The target was a PilT protein domain protein from Cytophagales.

Target sequence: MITVTKPALLCDTGLLSRVFLAKSPFLEAYQTAIEQFQETISTAVFIELQHWLLIQRGLAMPISRAEYDRHRKRLDNYIVLNSDGVSEQALGVARRWPDTGVGDAYTIGTALVFDVPVFTLNPKHFERVKGITLYRPDNYQELLQSTKRT

Starting nanobody, numbered sequentially along the chain: EVQLVESGGGLVQPGGSLRLSCAASGFTFSSYSMSWVRQAPGKGLEWIGRISVVSFAYYNPSLKSLVTISRDNSKNTLYLQMNSLRAEDTATYYCAKNNYYGVYLYSIYGLDYWGQGTTVTVSS

In silico complex, binder last:
Amino acid sequence: MITVTKPALLCDTGLLSRVFLAKSPFLEAYQTAIEQFQETISTAVFIELQHWLLIQRGLAMPISRAEYDRHRKRLDNYIVLNSDGVSEQALGVARRWPDTGVGDAYTIGTALVFDVPVFTLNPKHFERVKGITLYRPDNYQELLQSTKRT
Amino acid sequence: EVQLVESGGGLVQPGGSLRLSCAASGFTFSSYSMSWVRQAPGKGLEWIGRISVVSFAYYNPSLKSLVTISRDNSKNTLYLQMNSLRAEDTATYYCAKNNYYGVYLYSIYGLDYWGQGTTVTVSS
């Protein structure tokens, strides 16, 4: 059993993929969060990030093999939250709000089963669900604006 | 004031079953995850499991096959069902409320209010 000395925080794909990029404007807020919380991900986020890394290798200007290997090793060390009932909760979210993507629905379902807050850069799909708590750093609105194109 | 009162403890024979109850008051019971914890004589605290606000439970892996946690939000009551009891299950059993700030996975950290406990003795 892993000894846990920090409360858990569930991070989504949109946050973590942006944190992985060099000189990310999200890195400082992320580092502050993981000093206070034990970062965790859902199984959906694990799969999405694995797929995202493969895409980064296939771009016209791909990430280096060394960078890919570093991120791949990082992903292998995440605490992945999984339990019976996650898919049932995820399905309930998707039925109630059909505009919720499968990945978000699964991460919401995970947060509901484990009662853990979510760090996401797309709060609208999460905050409408009863029982969801969002982690909101002091500069959260600035971070949200950084994810948009004028 | 938060109050948690356990009941249902007592003497039970090896192989027997027992259901413990925890009556909660002084807070919105349905809004918090809850845990069961035990302490055998002369030993440290052992986290048994947690039940979420959506009534889904997860457990200490070493105890998973032996226990079932449930809740009835209409009665503000938490339950622990124990089966196939052995002498090493002799302990004081505590009901505990998770704090507002967060969930510490698989541990007693973050449990802010505790009941006084109910004693279970497994003996011939």

All structures and effects described here came from computational prediction, and none was confirmed by experiment.

## Candidate 1: F56H

In the binder's CDR2, F56 rested against target G85 and V113. The edit F56H was predicted to be neutral, so the starting design remained the incumbent, or best design so far. Histidine kept both contacts, reached target D84 and hydrogen-bonded to target S83. One flat ring apparently substituted for another, with no net gain from the polar contact.

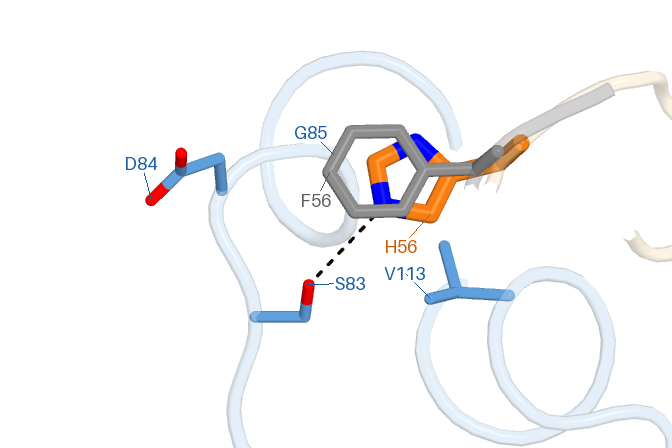
F56H is shown with the old side chain in gray, the new one in orange, and target S83, D84, G85 and V113 in blue. Only one of the repeated predictions is pictured each time, with dashes for its possible hydrogen bonds; the text follows the consensus of the predictions, so the two can differ.

## Candidate 2: L105P and Y106G

Two CDR3 residues changed together: L105, which touched target A8 and L81, and Y106, which touched target M1. The pair was expected to hurt severely and was dropped. No reliable binding pose emerged. Proline restricts the backbone and glycine loosens it while removing a side chain, so either could have disturbed the loop.

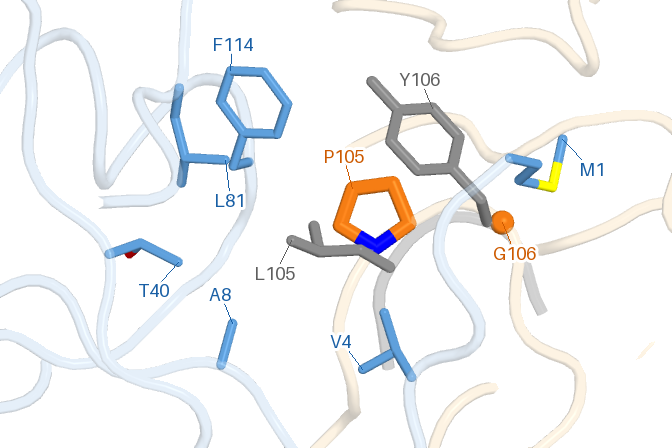
L105P and Y106G are overlaid on the incumbent's pose, near target M1, A8 and L81.

## Candidate 3: Y109F

This edit removed the hydroxyl from CDR3 residue Y109, which lay against target T5. The predicted effect was neutral, and tyrosine stayed. Phenylalanine only grazed target V4, while binder V103 gained contact with target V116. The hydroxyl probably contributed little.

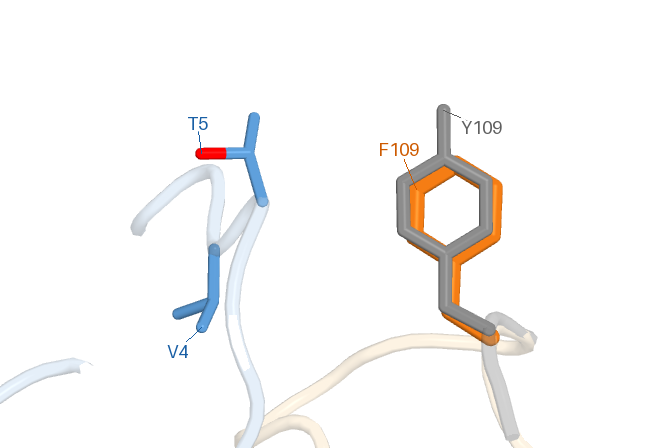
Y109F appears beside target V4 and T5.

## Candidate 4: V54I and G102R

V54 in CDR2 contacted target L112, and G102 in CDR3 just brushed target P7. Together, V54I and G102R were predicted to be beneficial, and both entered the incumbent.

The larger isoleucine spanned target Q89, L112 and V113, while arginine settled against target P7. Elsewhere, binder Y101 gained target F37 and P117, and binder F56 gained target S83, although binder V103 and Y109 lost target D115 and T5, respectively. Fuller packing may explain the gain, but neither edit was tested alone.

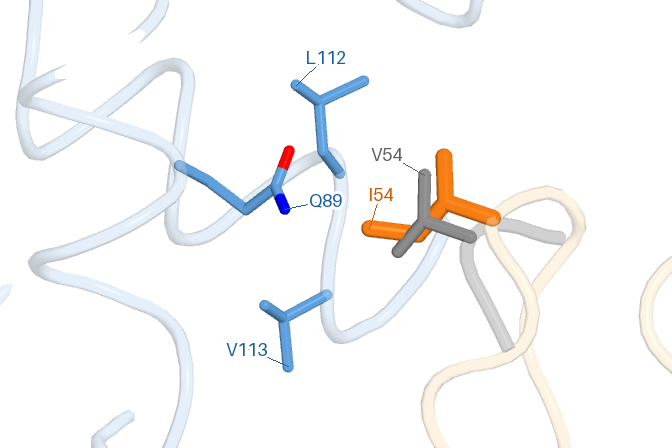
V54I is shown with target Q89, L112 and V113.

## Candidate 5: S52V

The small CDR2 residue S52 sat at the edge of contact with target L112, V113 and D115. Valine there was predicted to be strongly deleterious and was not kept. The binder could no longer be placed with confidence. A branched, nonpolar side chain may have fitted poorly in a tight space beside a carboxylate.

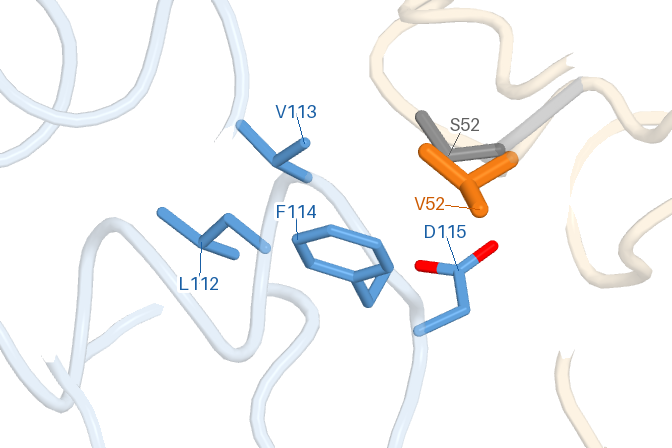
S52V is superimposed on the incumbent's pose, beside target L112, V113, F114 and D115.

## Candidate 6: S52N and R102P

Binder S52, lightly touching target L112, V113 and D115, became asparagine, while binder R102, lying against target P7, became proline. This combination was expected to hurt, and the incumbent stood.

Asparagine hydrogen-bonded to the backbone of target L112 and V113, and proline still met target P7. Target D115 gained a hydrogen bond from binder S33 and a salt bridge with binder R50, but lost its packing and backbone hydrogen bond with binder V53. The cost could have come from that rearrangement or from proline constraining CDR3.

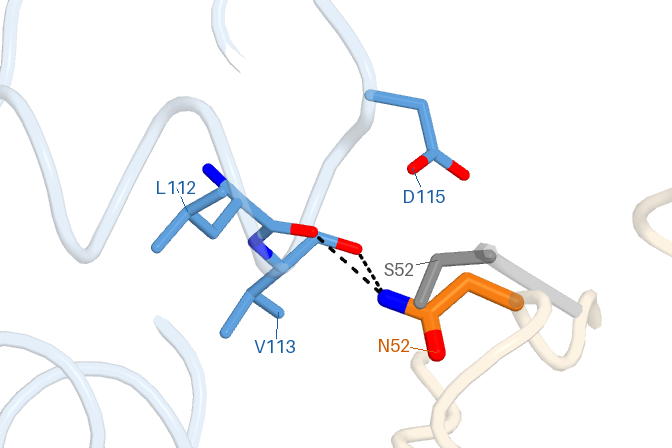
S52N is drawn with target L112, V113 and D115.

## Candidate 7: S107T

S107 in CDR3 made only glancing contact with target V4, and threonine added a single methyl group. The edit was expected to hurt greatly, so serine was retained. There was no dependable pose to inspect. Branching close to the backbone may have been incompatible with the loop's shape, which can matter even where direct contact is minimal.

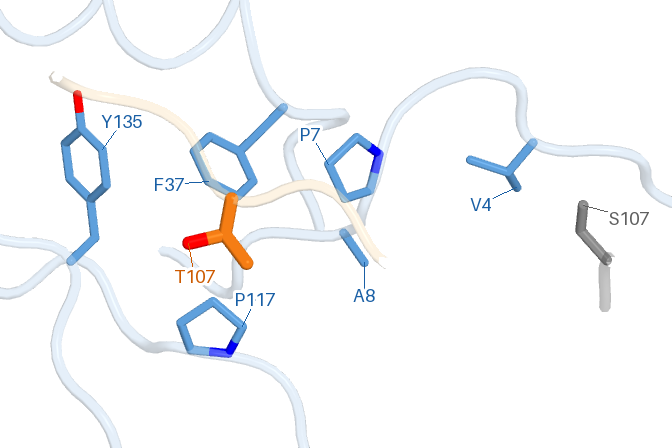
S107T is laid onto the incumbent's pose, with target V4, P7, A8 and F37.

## Candidate 8: L105V

Binder L105, which rested on target A8 and L81, was shortened to valine. This was expected neither to help nor to hurt, and leucine stayed. Valine kept target L81 and exchanged A8 for F114, suggesting that this hydrophobic patch could be covered in more than one way.

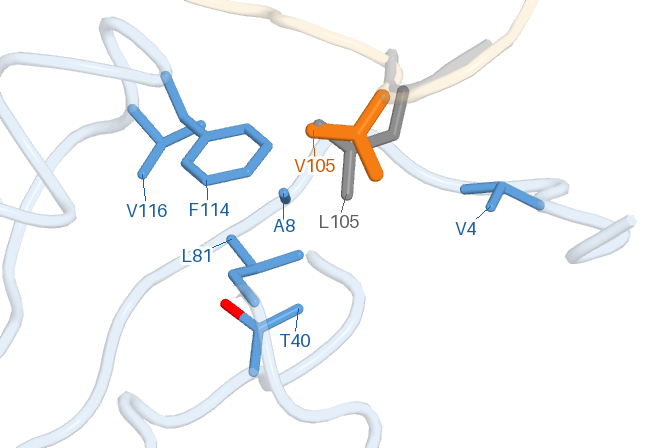
L105V appears among target A8, L81 and F114.

## Candidate 9: L105I

The same leucine, against target A8 and L81, next became its isomer isoleucine. With a neutral prediction, the incumbent was unchanged. Isoleucine held both contacts and added target F114, while binder N60 and Y106 picked up target M1 and binder F56 lost target S83. Position 105 seemed tolerant of branched aliphatic side chains, whatever their exact shape.

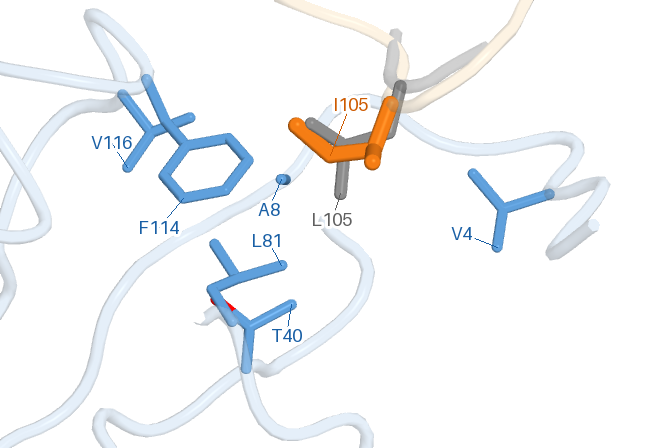
L105I is shown near target A8, L81 and F114.

## Candidate 10: S33K and Y101M

S33 in CDR1 touched target D115, and Y101 in CDR3 lay across target F37, P117, T133 and Y135. Replacing them with lysine and methionine was predicted to be deleterious, and neither edit was carried forward.

Lysine formed a salt bridge with target D115, while methionine kept all of the tyrosine's partners except target Y135. In CDR2, V53, I54 and F56 lost packing against target D115, Q89 and S83, respectively. These losses may have outweighed the new charge pair, though the two edits' effects could not be separated.

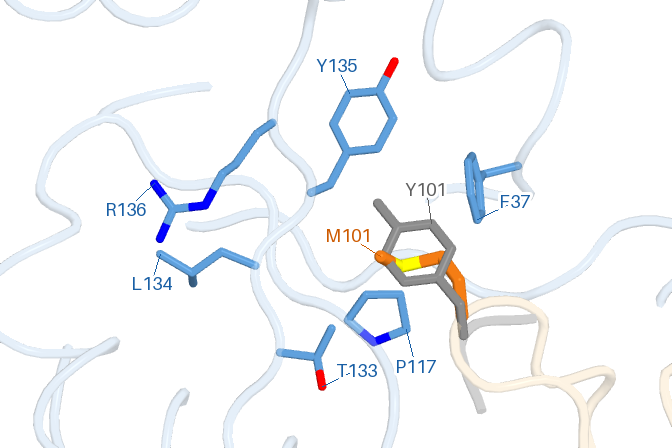
Y101M is drawn with target F37, P117, T133 and Y135.

## Candidate 11: Y101N

Binder Y101, in contact with target F37, P117, T133 and Y135, now changed alone. Asparagine was predicted to be neutral and was not adopted. It retained only target T133, to which it hydrogen-bonded, while binder V103 and Y106 gained target D115 and M1. The ring therefore looked dispensable, casting suspicion on S33K in the previous candidate without proving it responsible.

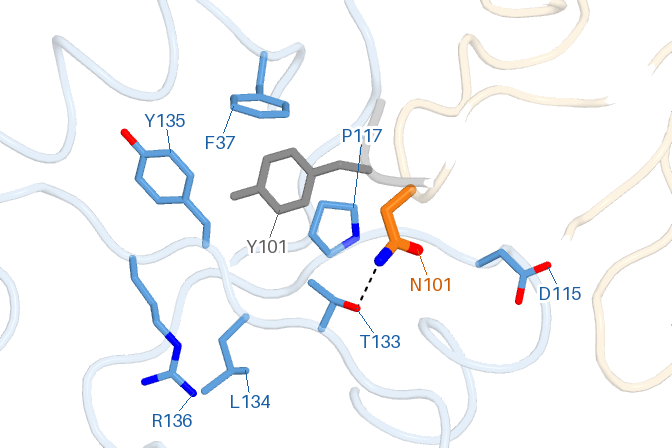
Y101N appears with target F37, P117, T133 and Y135.

## Candidate 12: Y58L

In CDR2, Y58 leaned on target F114. The change to leucine was expected to help, and this candidate became the incumbent. Leucine kept that contact, and binder R50 gained a hydrogen bond to the backbone of target F114. Binder Y106 also met target M1, while binder F56 and Y101 lost target S83 and P117. The smaller side chain plausibly preserved hydrophobic packing while letting its neighbors settle more favorably.

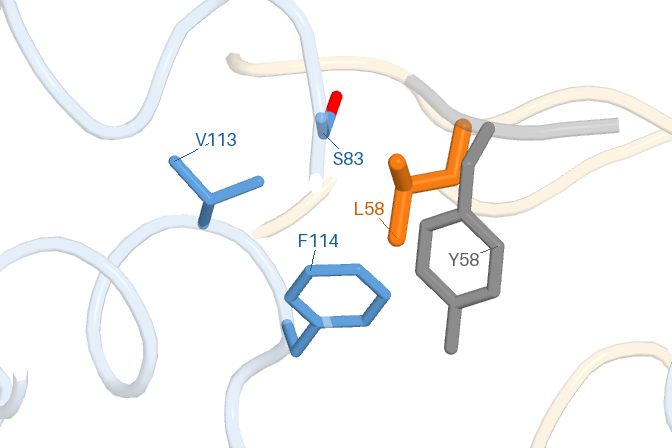
Y58L is shown beside target S83, V113 and F114.

## Candidate 13: R50Q

This edit removed the charge from binder R50, the hydrogen-bond donor to the backbone of target F114. The prediction was neutral, leaving arginine in place. Glutamine made the same bond, and binder S52 gained one to the backbone of target L112. Donating a hydrogen bond seemed to matter more here than carrying a charge.

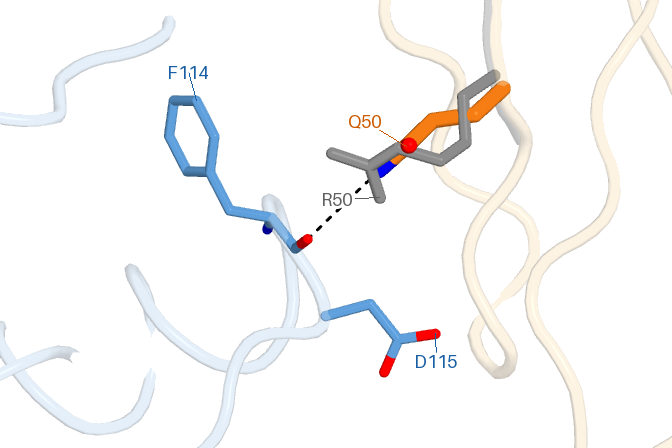
R50Q is drawn next to target F114 and D115.

## Candidate 14: F56T

Binder F56, still covering target G85 and V113, was replaced by threonine. The edit was predicted to be deleterious and was discarded. Threonine reached only target V113, and binder V53 lost its packing and backbone hydrogen bond with target D115. Since histidine had been tolerated, a flat ring probably suited the surface over target G85, where no side chain shields the backbone.

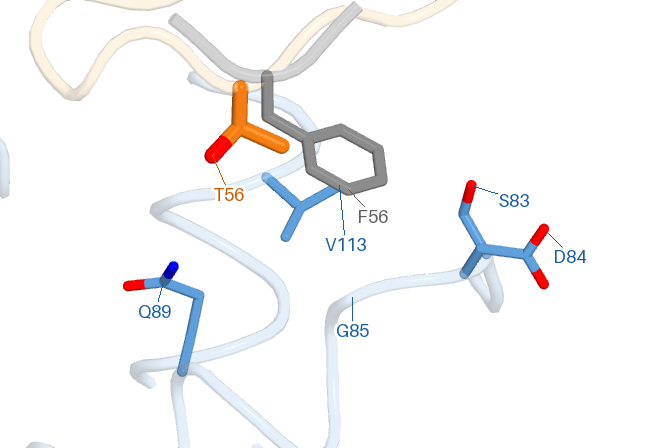
F56T appears with target S83, G85, Q89 and V113.

## Candidate 15: V53R

V53 in CDR2 lay against target D115 and hydrogen-bonded to it through the binder's backbone. Arginine was predicted to be beneficial and joined the incumbent. It preserved both interactions and added a salt bridge to target D115. It also touched target G131, hydrogen-bonding to that residue's backbone and to target T133. The long, charged side chain likely helped by reaching new polar partners without sacrificing the existing bond.

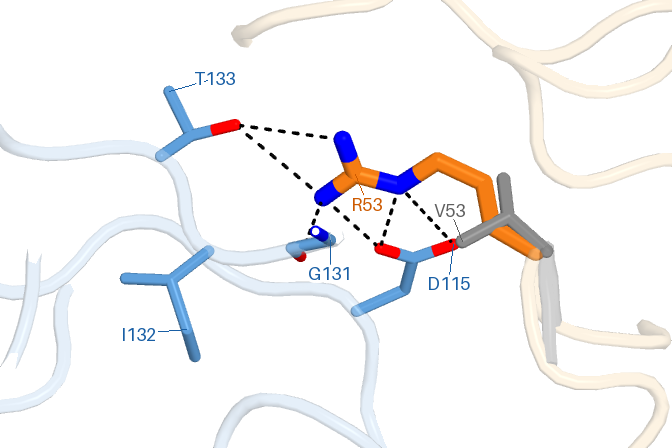
V53R is shown with target D115, G131, I132 and T133.

## Candidate 16: S33D and F56G

Binder S33 by now hydrogen-bonded to target D115, while binder F56 covered target G85 and V113. Aspartate and glycine in their places were expected to hurt badly, and the incumbent was retained. No trustworthy pose was obtained. Repulsion from target D115 and loss of the ring were both plausible causes, but neither was isolated.

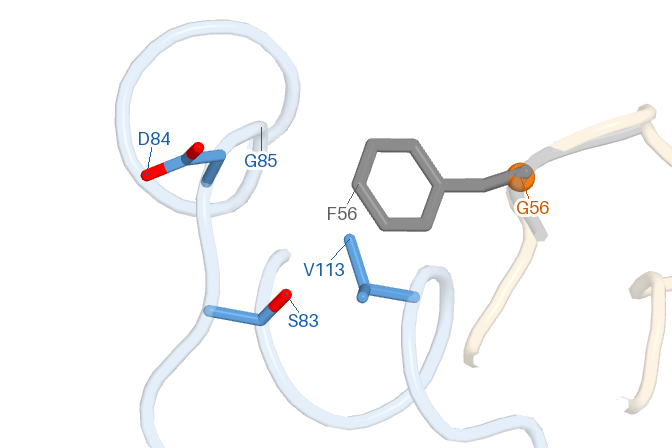
F56G is overlaid on the incumbent's pose, near target S83, D84, G85 and V113.

## The resulting design and the target's preferences

The best design was candidate 15, carrying V53R, V54I, Y58L and G102R. Together these edits were predicted to be strongly beneficial relative to the start, with moderate confidence in the modelled interface.

Final sequence: EVQLVESGGGLVQPGGSLRLSCAASGFTFSSYSMSWVRQAPGKGLEWIGRISRISFALYNPSLKSLVTISRDNSKNTLYLQMNSLRAEDTATYYCAKNNYYRVYLYSIYGLDYWGQGTTVTVSS

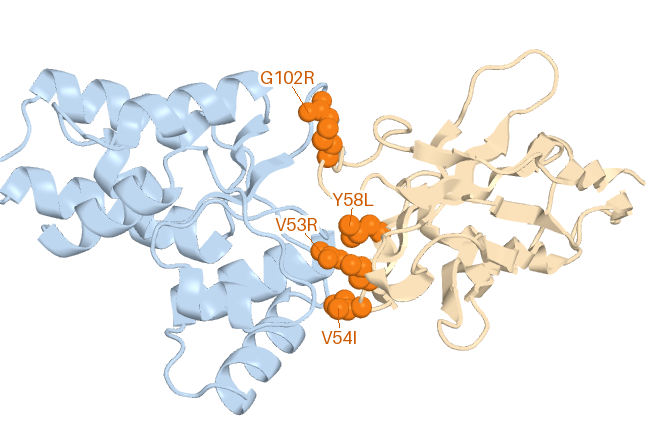
The whole final complex is shown with the target in pale blue, the binder in pale orange and the side chains that differ from the start as orange spheres.

The predictions favored a polar network around target D115, with arginine at binder position 53 and serine at 33. Nearby, either arginine or glutamine at binder position 50 could bond to the backbone of target F114. Hydrophobic CDR2 contacts flanked this network: a flat ring at 56 over target G85 and V113, leucine at 58 against target F114, and isoleucine at 54 against target Q89 and L112. That isoleucine was favored jointly with binder R102, which lay on target P7.

In CDR3, V103 paired backbone to backbone with target A8 and Y104 covered target T5 to P7, though neither was varied. Binder Y106 rested on target M1 and I2. Binder position 105 accepted leucine, isoleucine or valine, and 101 accepted tyrosine or asparagine.

The predictions argued against replacing the binder's small serines with valine at 52 or threonine at 107, and against losing the ring at 56. They also disfavored the paired edits that put a charge at 33 or proline into CDR3. Overall, they favored added packing and polar bonds that left the backbone hydrogen bond from binder position 53 to target D115 intact.